Scientist: The target is a probable 6-phosphogluconolactonase from a flowering plant: MSEASGFPQFDLMLLGMGPDGHVASLFPGHPLLQEKEKWVTFIEDSPKPPPERITFTLPVINSSSNIALVVPGASKADAVYTALGGGSKNPISLPVQMVSPEGELVWFLDKGAASKL

The starting binder is a nanobody, numbered sequentially along its chain: EVQLLESGGGEVQPGGSLRLSCAASGFTFDISDTSWYRQAPGKQREWVSTIYYNGGTRYAESVKGRFTISRDNAKNTLYLQMSSLRAEDTAVYYCAKEQITYNKETQIVRIKFYWGQGTLVTVKP

This is the structural model for those sequences.
């Protein structure tokens, strides 16, 4: 566990990403994106079923040593471009753009998901 | 090896100013994007500002208009000029570099984060 963060530190976290750029159950515009202290929390109004979920918070996600994002499918191409395209950091608008682990963030894409890169 | 060493932290009164420095080595500084992040005790690390290889800058909304990122490529040094400091700015400030590679055959994008050890800024209540 990193002493600087006070959060649990996983060696590797595996995450997916939705077409809307959400990770875990942290959706665009949702107040839980601002959670700074809790490790795990509850969401009752998830825009994707089921509406009631448990999720890791960004502090826990970002305390991980390494993160692997597994992101297949052409339906992800717009969010992938928003996060990675354009040659420079876009304004942070998607939850996936808020992911910054201690070590490496690795995106595992397929041709469909990477089609707009 | 990439090395990032922050300095310039300290205690300051509300409304005060500080300038942070980050000495960088082990990579080609003038063609790299470099950033400042901060982490308050018990909180997640949050992005503060980035200066891009082409000199463009971006700022988190919470610091826009108060903080200025800059660099001196001849000295391999990144700066953060902080003004109008508030209690909420109290944090350990980290210098960071992201190294991005894209392998088109495998469709893998790898982002390596390099972090300094941080410098503490305390804005007195």
């Amino acid at each position: 566990m990193s002493e600087a963060s006070g959060f649990p530190q996983f060696d590797l976290m595996l995450l997916g990403m939705g077409p809307d750029g959400h990770v875990a159950s942290l959706f665009p515009g949702h107040p839980l994106l601002q959670e700074k202290e809790k490790w795990v929390t509850f969401i009752e109004d998830s825009p994707k079923p089921p509406p009631e979920r448990i999720t890791f918070t960004l502090p826990v996600i970002n305390s991980s040593s390494n993160i692997a994002l597994v992101v297949p499918g052409a339906s992800k191409a717009d969010a992938v471009y928003t996060a990675l395209g354009g040659g420079s950091k876009n304004p942070i608008s998607l939850p996936v753009q808020m992911v910054s682990p201690e070590g490496e963030l690795v995106w595992f894409l397929d041709k469909g998901a990477a089609s707009k890169l | 090896e990439v090395q990032l060493l922050e300095s310039g932290g300290g205690e300051v009164q509300p409304g005060g100013s500080l300038r942070l420095s980050c000495a960088a080595s082990g990579f080609t500084f003038d063609i790299s994007d470099t950033s400042w992040y901060r982490q308050a005790p018990g909180k997640q690390r949050e992005w503060v500002s980035t200066i891009y290889y082409n000199g463009g800058t971006r700022y988190a909304e919470s610091v826009k208009g108060r903080f200025t990122i800059s660099r001196d490529n001849a000295k391999n040094t990144l700066y953060l000029q902080m003004s109008s400091l508030r209690a909420e700015d109290t944090a350990v400030y980290y210098c960071a570099k992201e190294q991005i590679t894209y392998n088109k055959e495998t469709q893998i994008v790898r982002i390596k984060f390099y972090w300094g050890q941080g410098t503490l800024v305390t804005v007195k209540p």

Where does it sit?

Colleague: These structures and binding effects, however plausible, are computed rather than measured. The binder's CDR3 loop pairs backbone to backbone with a target strand: binder Gln107, Val109 and Ile111 hydrogen-bond to target Leu109, Trp107 and Leu105, respectively. In CDR2, binder Tyr52 rests against target Ser88 and Lys89.

Scientist: Call the best design so far the parent sequence. Does it bind more weakly with threonine in place of Ile111 and glutamate in place of Phe113?

Colleague: Yes, it is predicted to be weaker. The old side chains lie against target Leu105, Ser100, Pro101 and Gly103. Losing hydrophobic contact may matter, but the variant cannot be placed reliably.

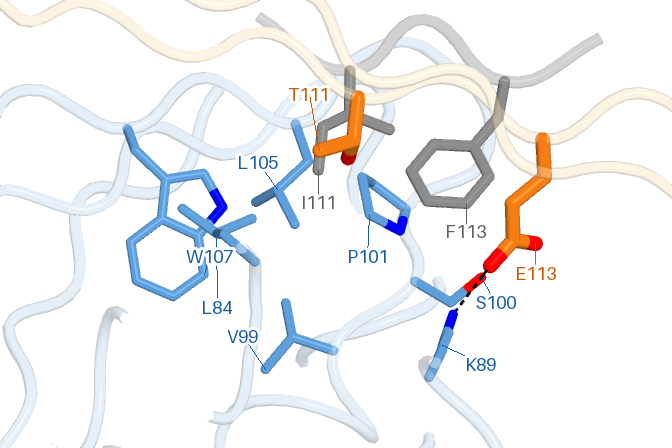
Binder Thr111 and Glu113 near target Ser100 and Leu105, with old side chains gray, new ones orange and target residues blue. In every panel, a dashed line is a polar contact in that particular model; the text counts only contacts that most of the models share.

Scientist: True or false: those same replacements plus glycine in place of Gln107 change binding very little.

Colleague: False; predicted binding deteriorates sharply. Glycine removes a side chain lying along target Leu109, Asp110 and Lys111, and may loosen the paired strand. The new contacts are again uncertain.

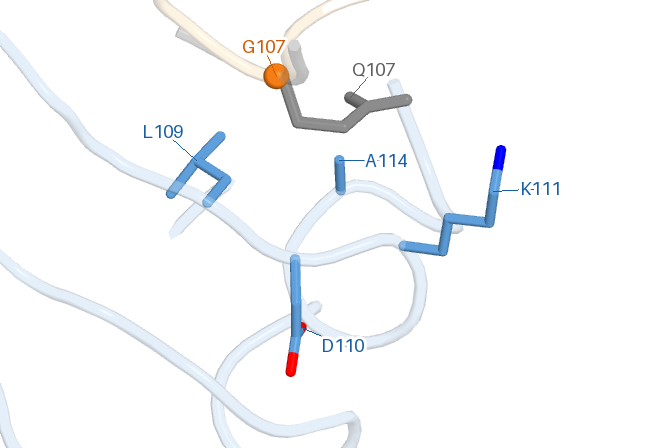
Glycine in place of binder Gln107, near target Leu109, Asp110 and Lys111.

Scientist: What do glycine in place of Asn54, threonine in place of Ile111 and arginine in place of Lys112 do to affinity?

Colleague: They lower predicted affinity. Binder Thr111 keeps the backbone bond to target Leu105 but loses isoleucine's packing, a possible cause. Binder Arg112 still meets target Glu104, though binder Arg110 stops packing there. Position 54 has no steady contact either way.

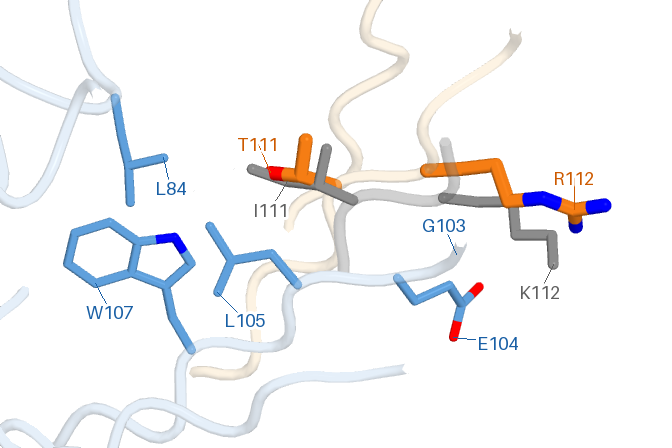
Binder replacements Thr111 and Arg112, near target Glu104 and Leu105.

Scientist: Is the binder weaker with histidine in place of Arg110, proline in place of Ile111 and tyrosine in place of Lys112?

Colleague: Yes, far weaker in the prediction, with no dependable pose. Proline lacks the amide hydrogen used in strand pairing, and mostly neutral histidine probably cannot maintain arginine's salt bridge to target Glu104.

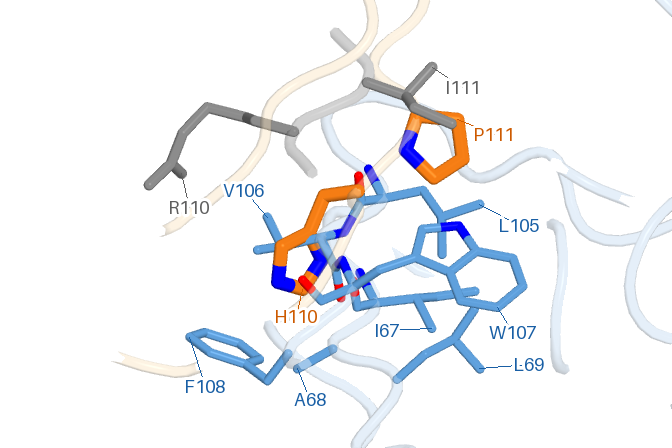
Binder replacements His110 and Pro111 laid onto the parent's pose, near target Leu105 and Val106.

Scientist: True or false: aspartate in place of Thr34, asparagine in place of Gly56 and tyrosine in place of Gln107 make little difference.

Colleague: False; predicted binding improves, and this becomes the parent sequence. Binder Tyr107 keeps glutamine's contacts and reaches target Ala114, plausibly through its broad ring. Binder Asn56 grazes target Lys89, while position 34 still has no steady partner. The round cannot separate their contributions.

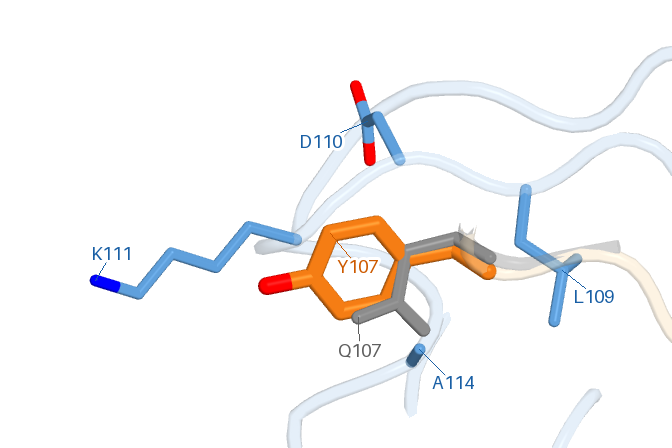
Tyrosine in place of binder Gln107, near target Lys111 and Ala114.

Scientist: What happens to affinity with asparagine in place of Thr101, threonine in place of Ile111 and arginine in place of Phe113?

Colleague: It is predicted to rise, and all three carry forward. Binder Thr111 trades packing for an extra hydrogen bond to target Leu105's backbone. Binder Arg113 only brushes target Ser100, giving up phenylalanine's contacts, and position 101 stays free. The pose shifts, bringing binder Tyr52 onto target Leu84, Gly85 and Gly86. That may explain why threonine is accommodated here despite appearing in earlier losses.

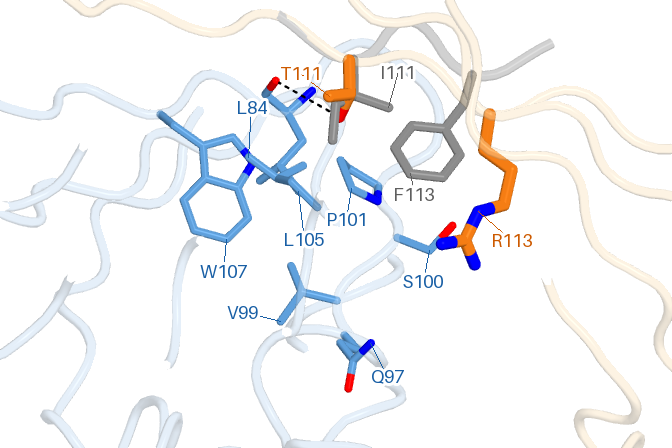
Binder replacements Thr111 and Arg113, near target Ser100 and Leu105.

Scientist: Does binding weaken with alanine in place of Asp33, phenylalanine in place of Tyr59 and arginine in place of Tyr107?

Colleague: Yes, greatly, by prediction. Binder Arg107 keeps tyrosine's contacts and even adds some, but positions 33 and 59 lose their faint ones. The pose moves and binder Tyr52 and Tyr53 lose packing against target Leu84, perhaps the greater cost.

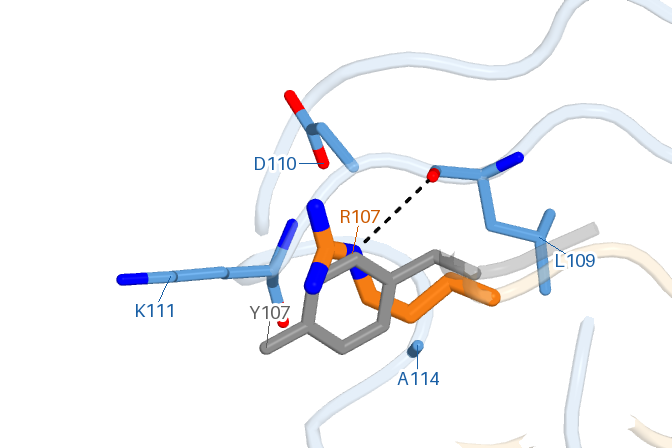
Arginine in place of binder Tyr107, near target Leu109 and Lys111.

Scientist: True or false: tyrosine in place of Arg110, arginine in place of Lys112 and tyrosine in place of Arg113 hardly alter binding.

Colleague: False; computed binding deteriorates. Binder Tyr110 still lies against target Val106 but has no charge to pair with target Glu104. Binder positions 112 and 113 lose their light contacts. A new salt bridge from binder Asp33 to target Lys89 apparently cannot compensate.

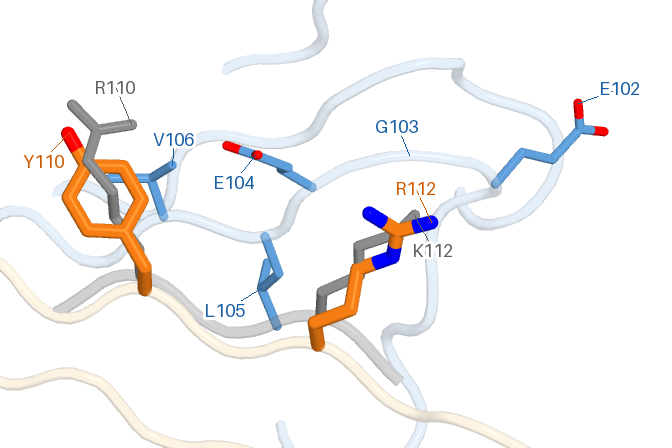
Binder replacements Tyr110 and Arg112, near target Glu104 and Val106.

Scientist: How does affinity respond to leucine in place of Tyr52, leucine in place of Ile108 and glutamine in place of Val109?

Colleague: Predicted affinity falls steeply. In a shifted pose, binder Leu52 meets target Lys89 instead of the Leu84 to Gly86 stretch. Binder Gln109 keeps its backbone bond but stops packing against target Trp107, suggesting a polar amide suits that greasy spot poorly. Binder Leu108 retains target Phe108 and adds Val106.

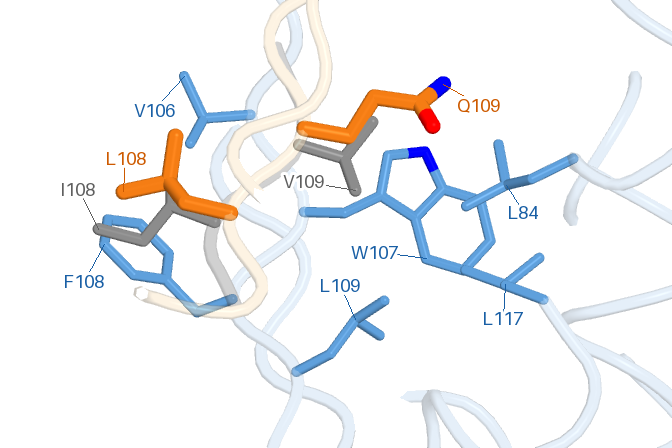
Binder replacements Leu108 and Gln109, near target Leu84, Trp107 and Phe108.

Scientist: Do threonine in place of Tyr52, isoleucine in place of Tyr102 and valine in place of Tyr107 make a weaker binder?

Colleague: Yes, a much weaker one is predicted. Binder Thr52 loses the target Leu84 patch, binder Ile102 loses target Leu117, and binder Val107 holds only target Leu109. These smaller side chains probably lack the rings' reach.

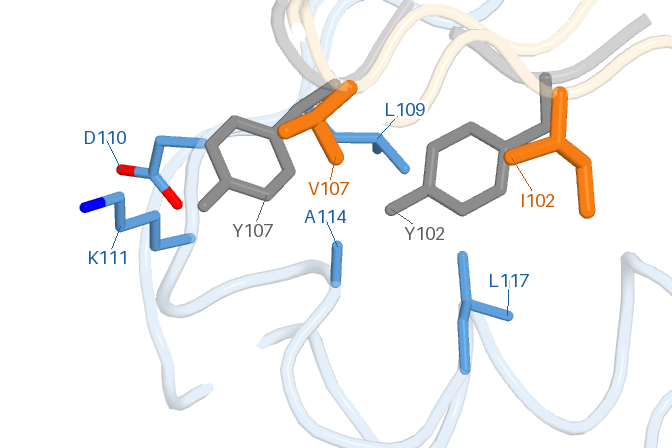
Binder replacements Ile102 and Val107, near target Leu109 and Leu117.

Scientist: True or false: little changes with aspartate in place of Tyr52, alanine in place of Tyr59 and threonine in place of Val109.

Colleague: False; modelled binding is far worse. In the parent sequence, Tyr52 and Val109 both cover target Leu84, and Tyr59 skims target Pro91. Polar groups beside that leucine may be unfavorable, though no trustworthy pose shows where they go.

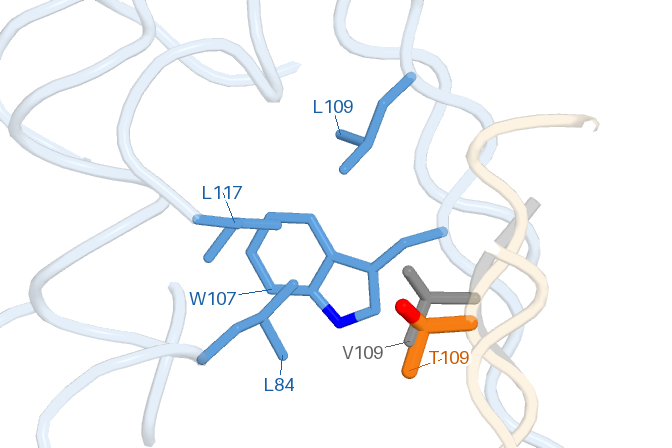
Threonine in place of binder Val109, near target Leu84 and Trp107.

Scientist: What do histidine in place of Asn54 and tryptophan in place of both Tyr107 and Thr111 do to affinity?

Colleague: They lower it in the prediction. The tryptophans add packing, at target Ala114 and around target Leu105. However, binder His54 loses asparagine's hydrogen bonds to target Tyr81 and Gly85, and binder Tyr52 slips from target Leu84. The added bulk seemingly cannot repay those losses.

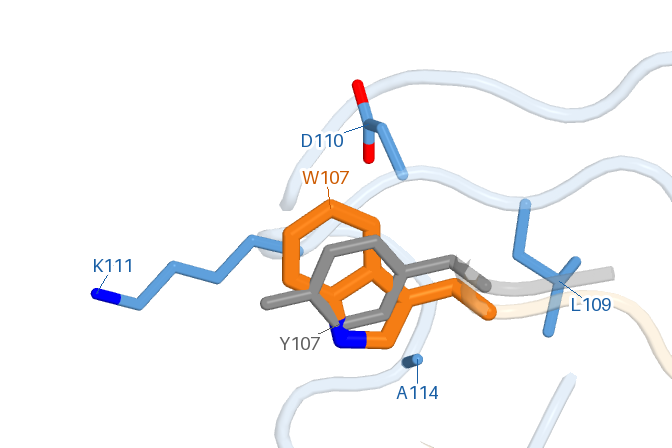
Tryptophan in place of binder Tyr107, near target Lys111 and Ala114.

Scientist: Is binding weaker with isoleucine in place of Asp33, leucine in place of Tyr102 and phenylalanine in place of Val109?

Colleague: Yes, as modelled. Binder Leu102 loses target Leu117, while binder Phe109 gains target Leu109 and Leu117 but leaves Leu84, which binder Ile33 now covers. These exchanges do not clearly explain the decline.

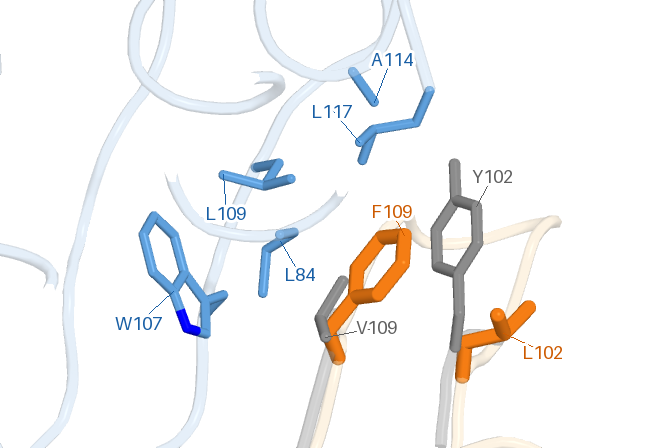
Binder replacements Leu102 and Phe109, near target Trp107 and Leu117.

Scientist: True or false: valine in place of Tyr59, methionine in place of Tyr107 and glutamine in place of Lys112 leave binding much the same.

Colleague: False; predicted binding deteriorates greatly. Binder Met107 preserves tyrosine's contacts, and only faint ones change at positions 59 and 112. The damage may come from a pose shift that costs binder Tyr52 its packing against target Leu84 and Gly85.

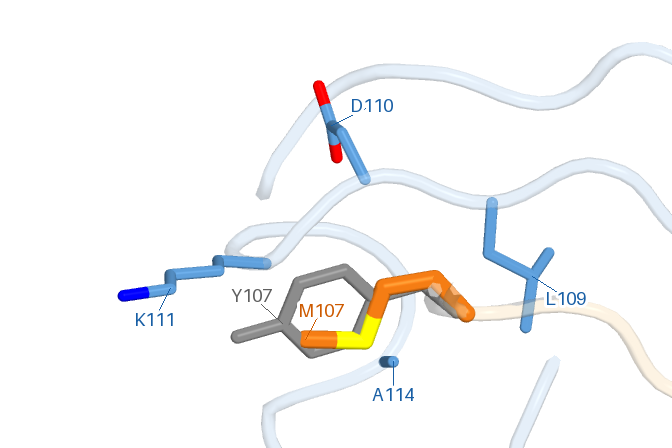
Methionine in place of binder Tyr107, near target Leu109 and Asp110.

Scientist: What becomes of affinity with asparagine in place of Asp33 and arginine in place of Lys112?

Colleague: Predicted affinity rises, making this the parent sequence. Where aspartate only grazes the target, binder Asn33 hydrogen-bonds to target Leu84's backbone, plausibly because an amide can donate to a carbonyl. Binder Arg112, like lysine, just brushes target Glu102 and Gly103. Elsewhere, binder Arg58 moves its backbone bonding from target Gly86 to Asn90 and Pro91. Neither replacement is tested alone.

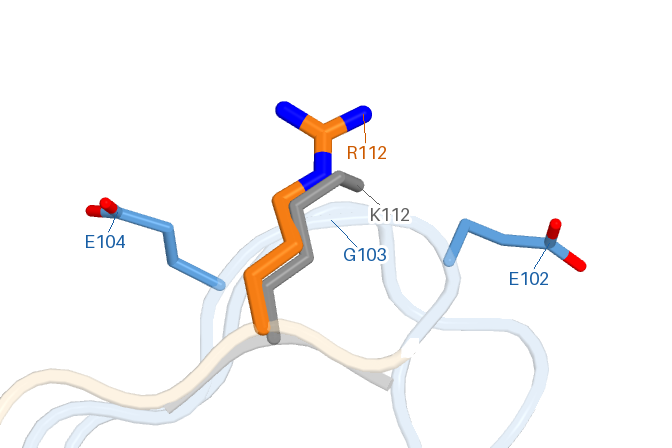
Arginine in place of binder Lys112, near target Glu102, Gly103 and Glu104.

Scientist: Does the binder weaken with phenylalanine in place of Tyr53, leucine in place of Ile100 and glutamate in place of Arg113?

Colleague: Yes, that is the prediction. Binder Phe53 sits more loosely against target Leu84 and Gly85, and binder Tyr52 loses a hydrogen bond to target Gln97. Binder Leu100 still grazes target Leu84. Binder Glu113 keeps the parent's hydrogen bond to target Ser100, though nearby target glutamates might repel it.

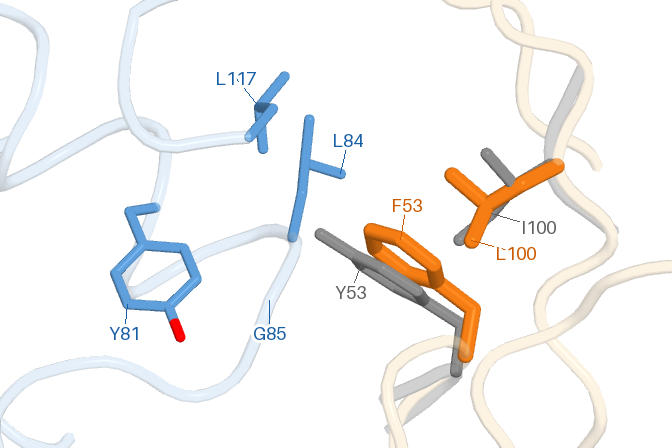
Binder replacements Phe53 and Leu100, near target Leu84 and Gly85.

Scientist: True or false: valine in place of Tyr53, isoleucine in place of Asn54 and asparagine in place of Arg113 matter very little.

Colleague: False; computed binding drops sharply. Binder Asn113 still bonds to target Ser100, but binder Val53 loses target Leu84 and Gly85, and binder Ile54 loses the hydrogen bonds to target Tyr81 and Gly85. Binder Asn33 and Tyr52 lose contacts too, suggesting these residues support one another.

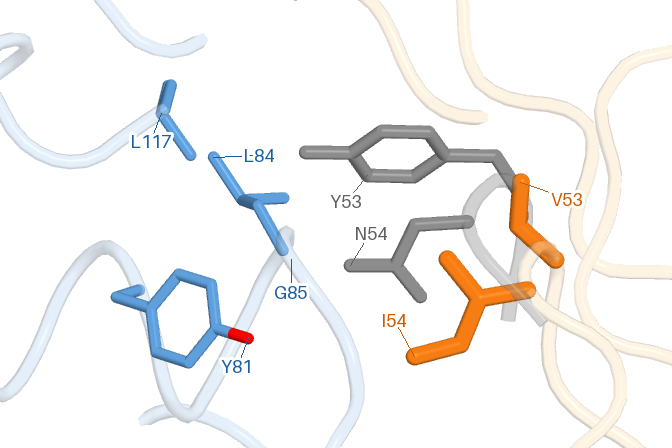
Binder replacements Val53 and Ile54, near target Tyr81, Leu84 and Gly85.

Scientist: How do glycine in place of Asn54, aspartate in place of Tyr107 and leucine in place of Ile108 affect affinity?

Colleague: They greatly lower predicted affinity. Binder Asp107 gains a salt bridge to target Lys111 but loses target Ala114, while binder Leu108 keeps target Phe108. Binder Gly54 loses asparagine's hydrogen bonds, and binder Asn56 lets go of target Gly86. Those losses probably outweigh the new charge pair.

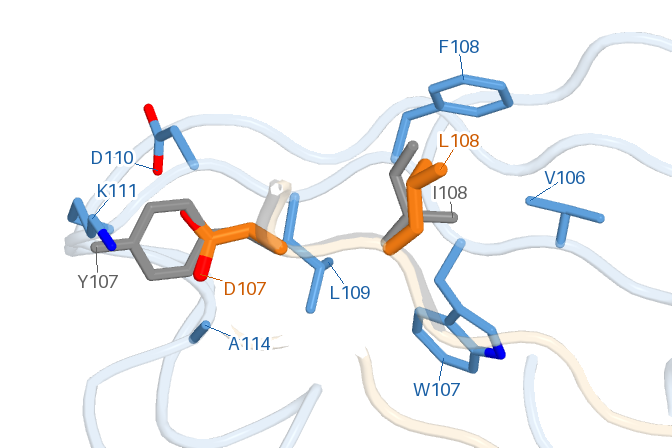
Binder replacements Asp107 and Leu108, near target Phe108 and Lys111.

Scientist: Which design is best overall?

Colleague: The one from round fifteen, predicted to bind far better than the start, with a confidently modelled interface. It carries Asn33, Asp34, Asn56, Asn101, Tyr107, Thr111, Arg112 and Arg113: EVQLLESGGGEVQPGGSLRLSCAASGFTFDISNDSWYRQAPGKQREWVSTIYYNGNTRYAESVKGRFTISRDNAKNTLYLQMSSLRAEDTAVYYCAKEQINYNKETYIVRTRRYWGQGTLVTVKP

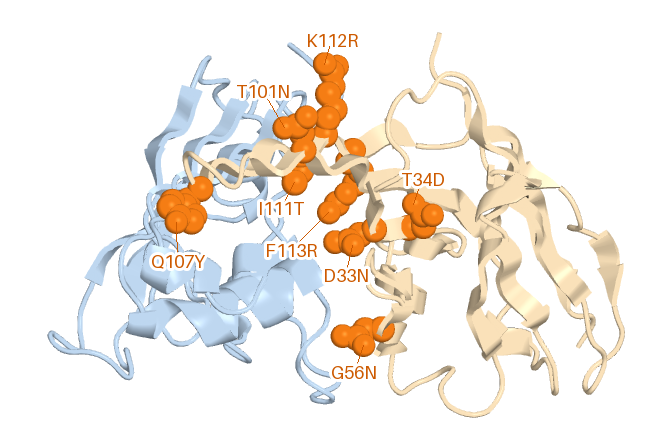
The final complex, with the target pale blue, the binder pale orange and side chains that differ from the start as orange spheres.

Scientist: What does this target want from a binder?

Colleague: The predictions favor holding two neighboring patches together. One is the target strand from Glu104 to Leu109, paired with CDR3. There the favored binder has tyrosine at 107, compact hydrophobic residues at 108 and 109, arginine at 110 for the salt bridge, and hydrogen-bonding Thr111 in company with Arg113. Binder Tyr102 supplies the reach to target Leu117.

The other patch runs from target Tyr81 to Gly86. Binder Tyr52 and Tyr53 provide rings to cover it, while asparagines at 33, 54 and 56 hydrogen-bond to its backbone or to target Tyr81.

Because the replacements come in groups, individual preferences remain inferences. Still, the predictions argue against proline or glycine in the paired strand, polar residues at binder position 109, shrinking the contacting tyrosines, and gaining CDR3 contacts at the expense of the hold around target Leu84.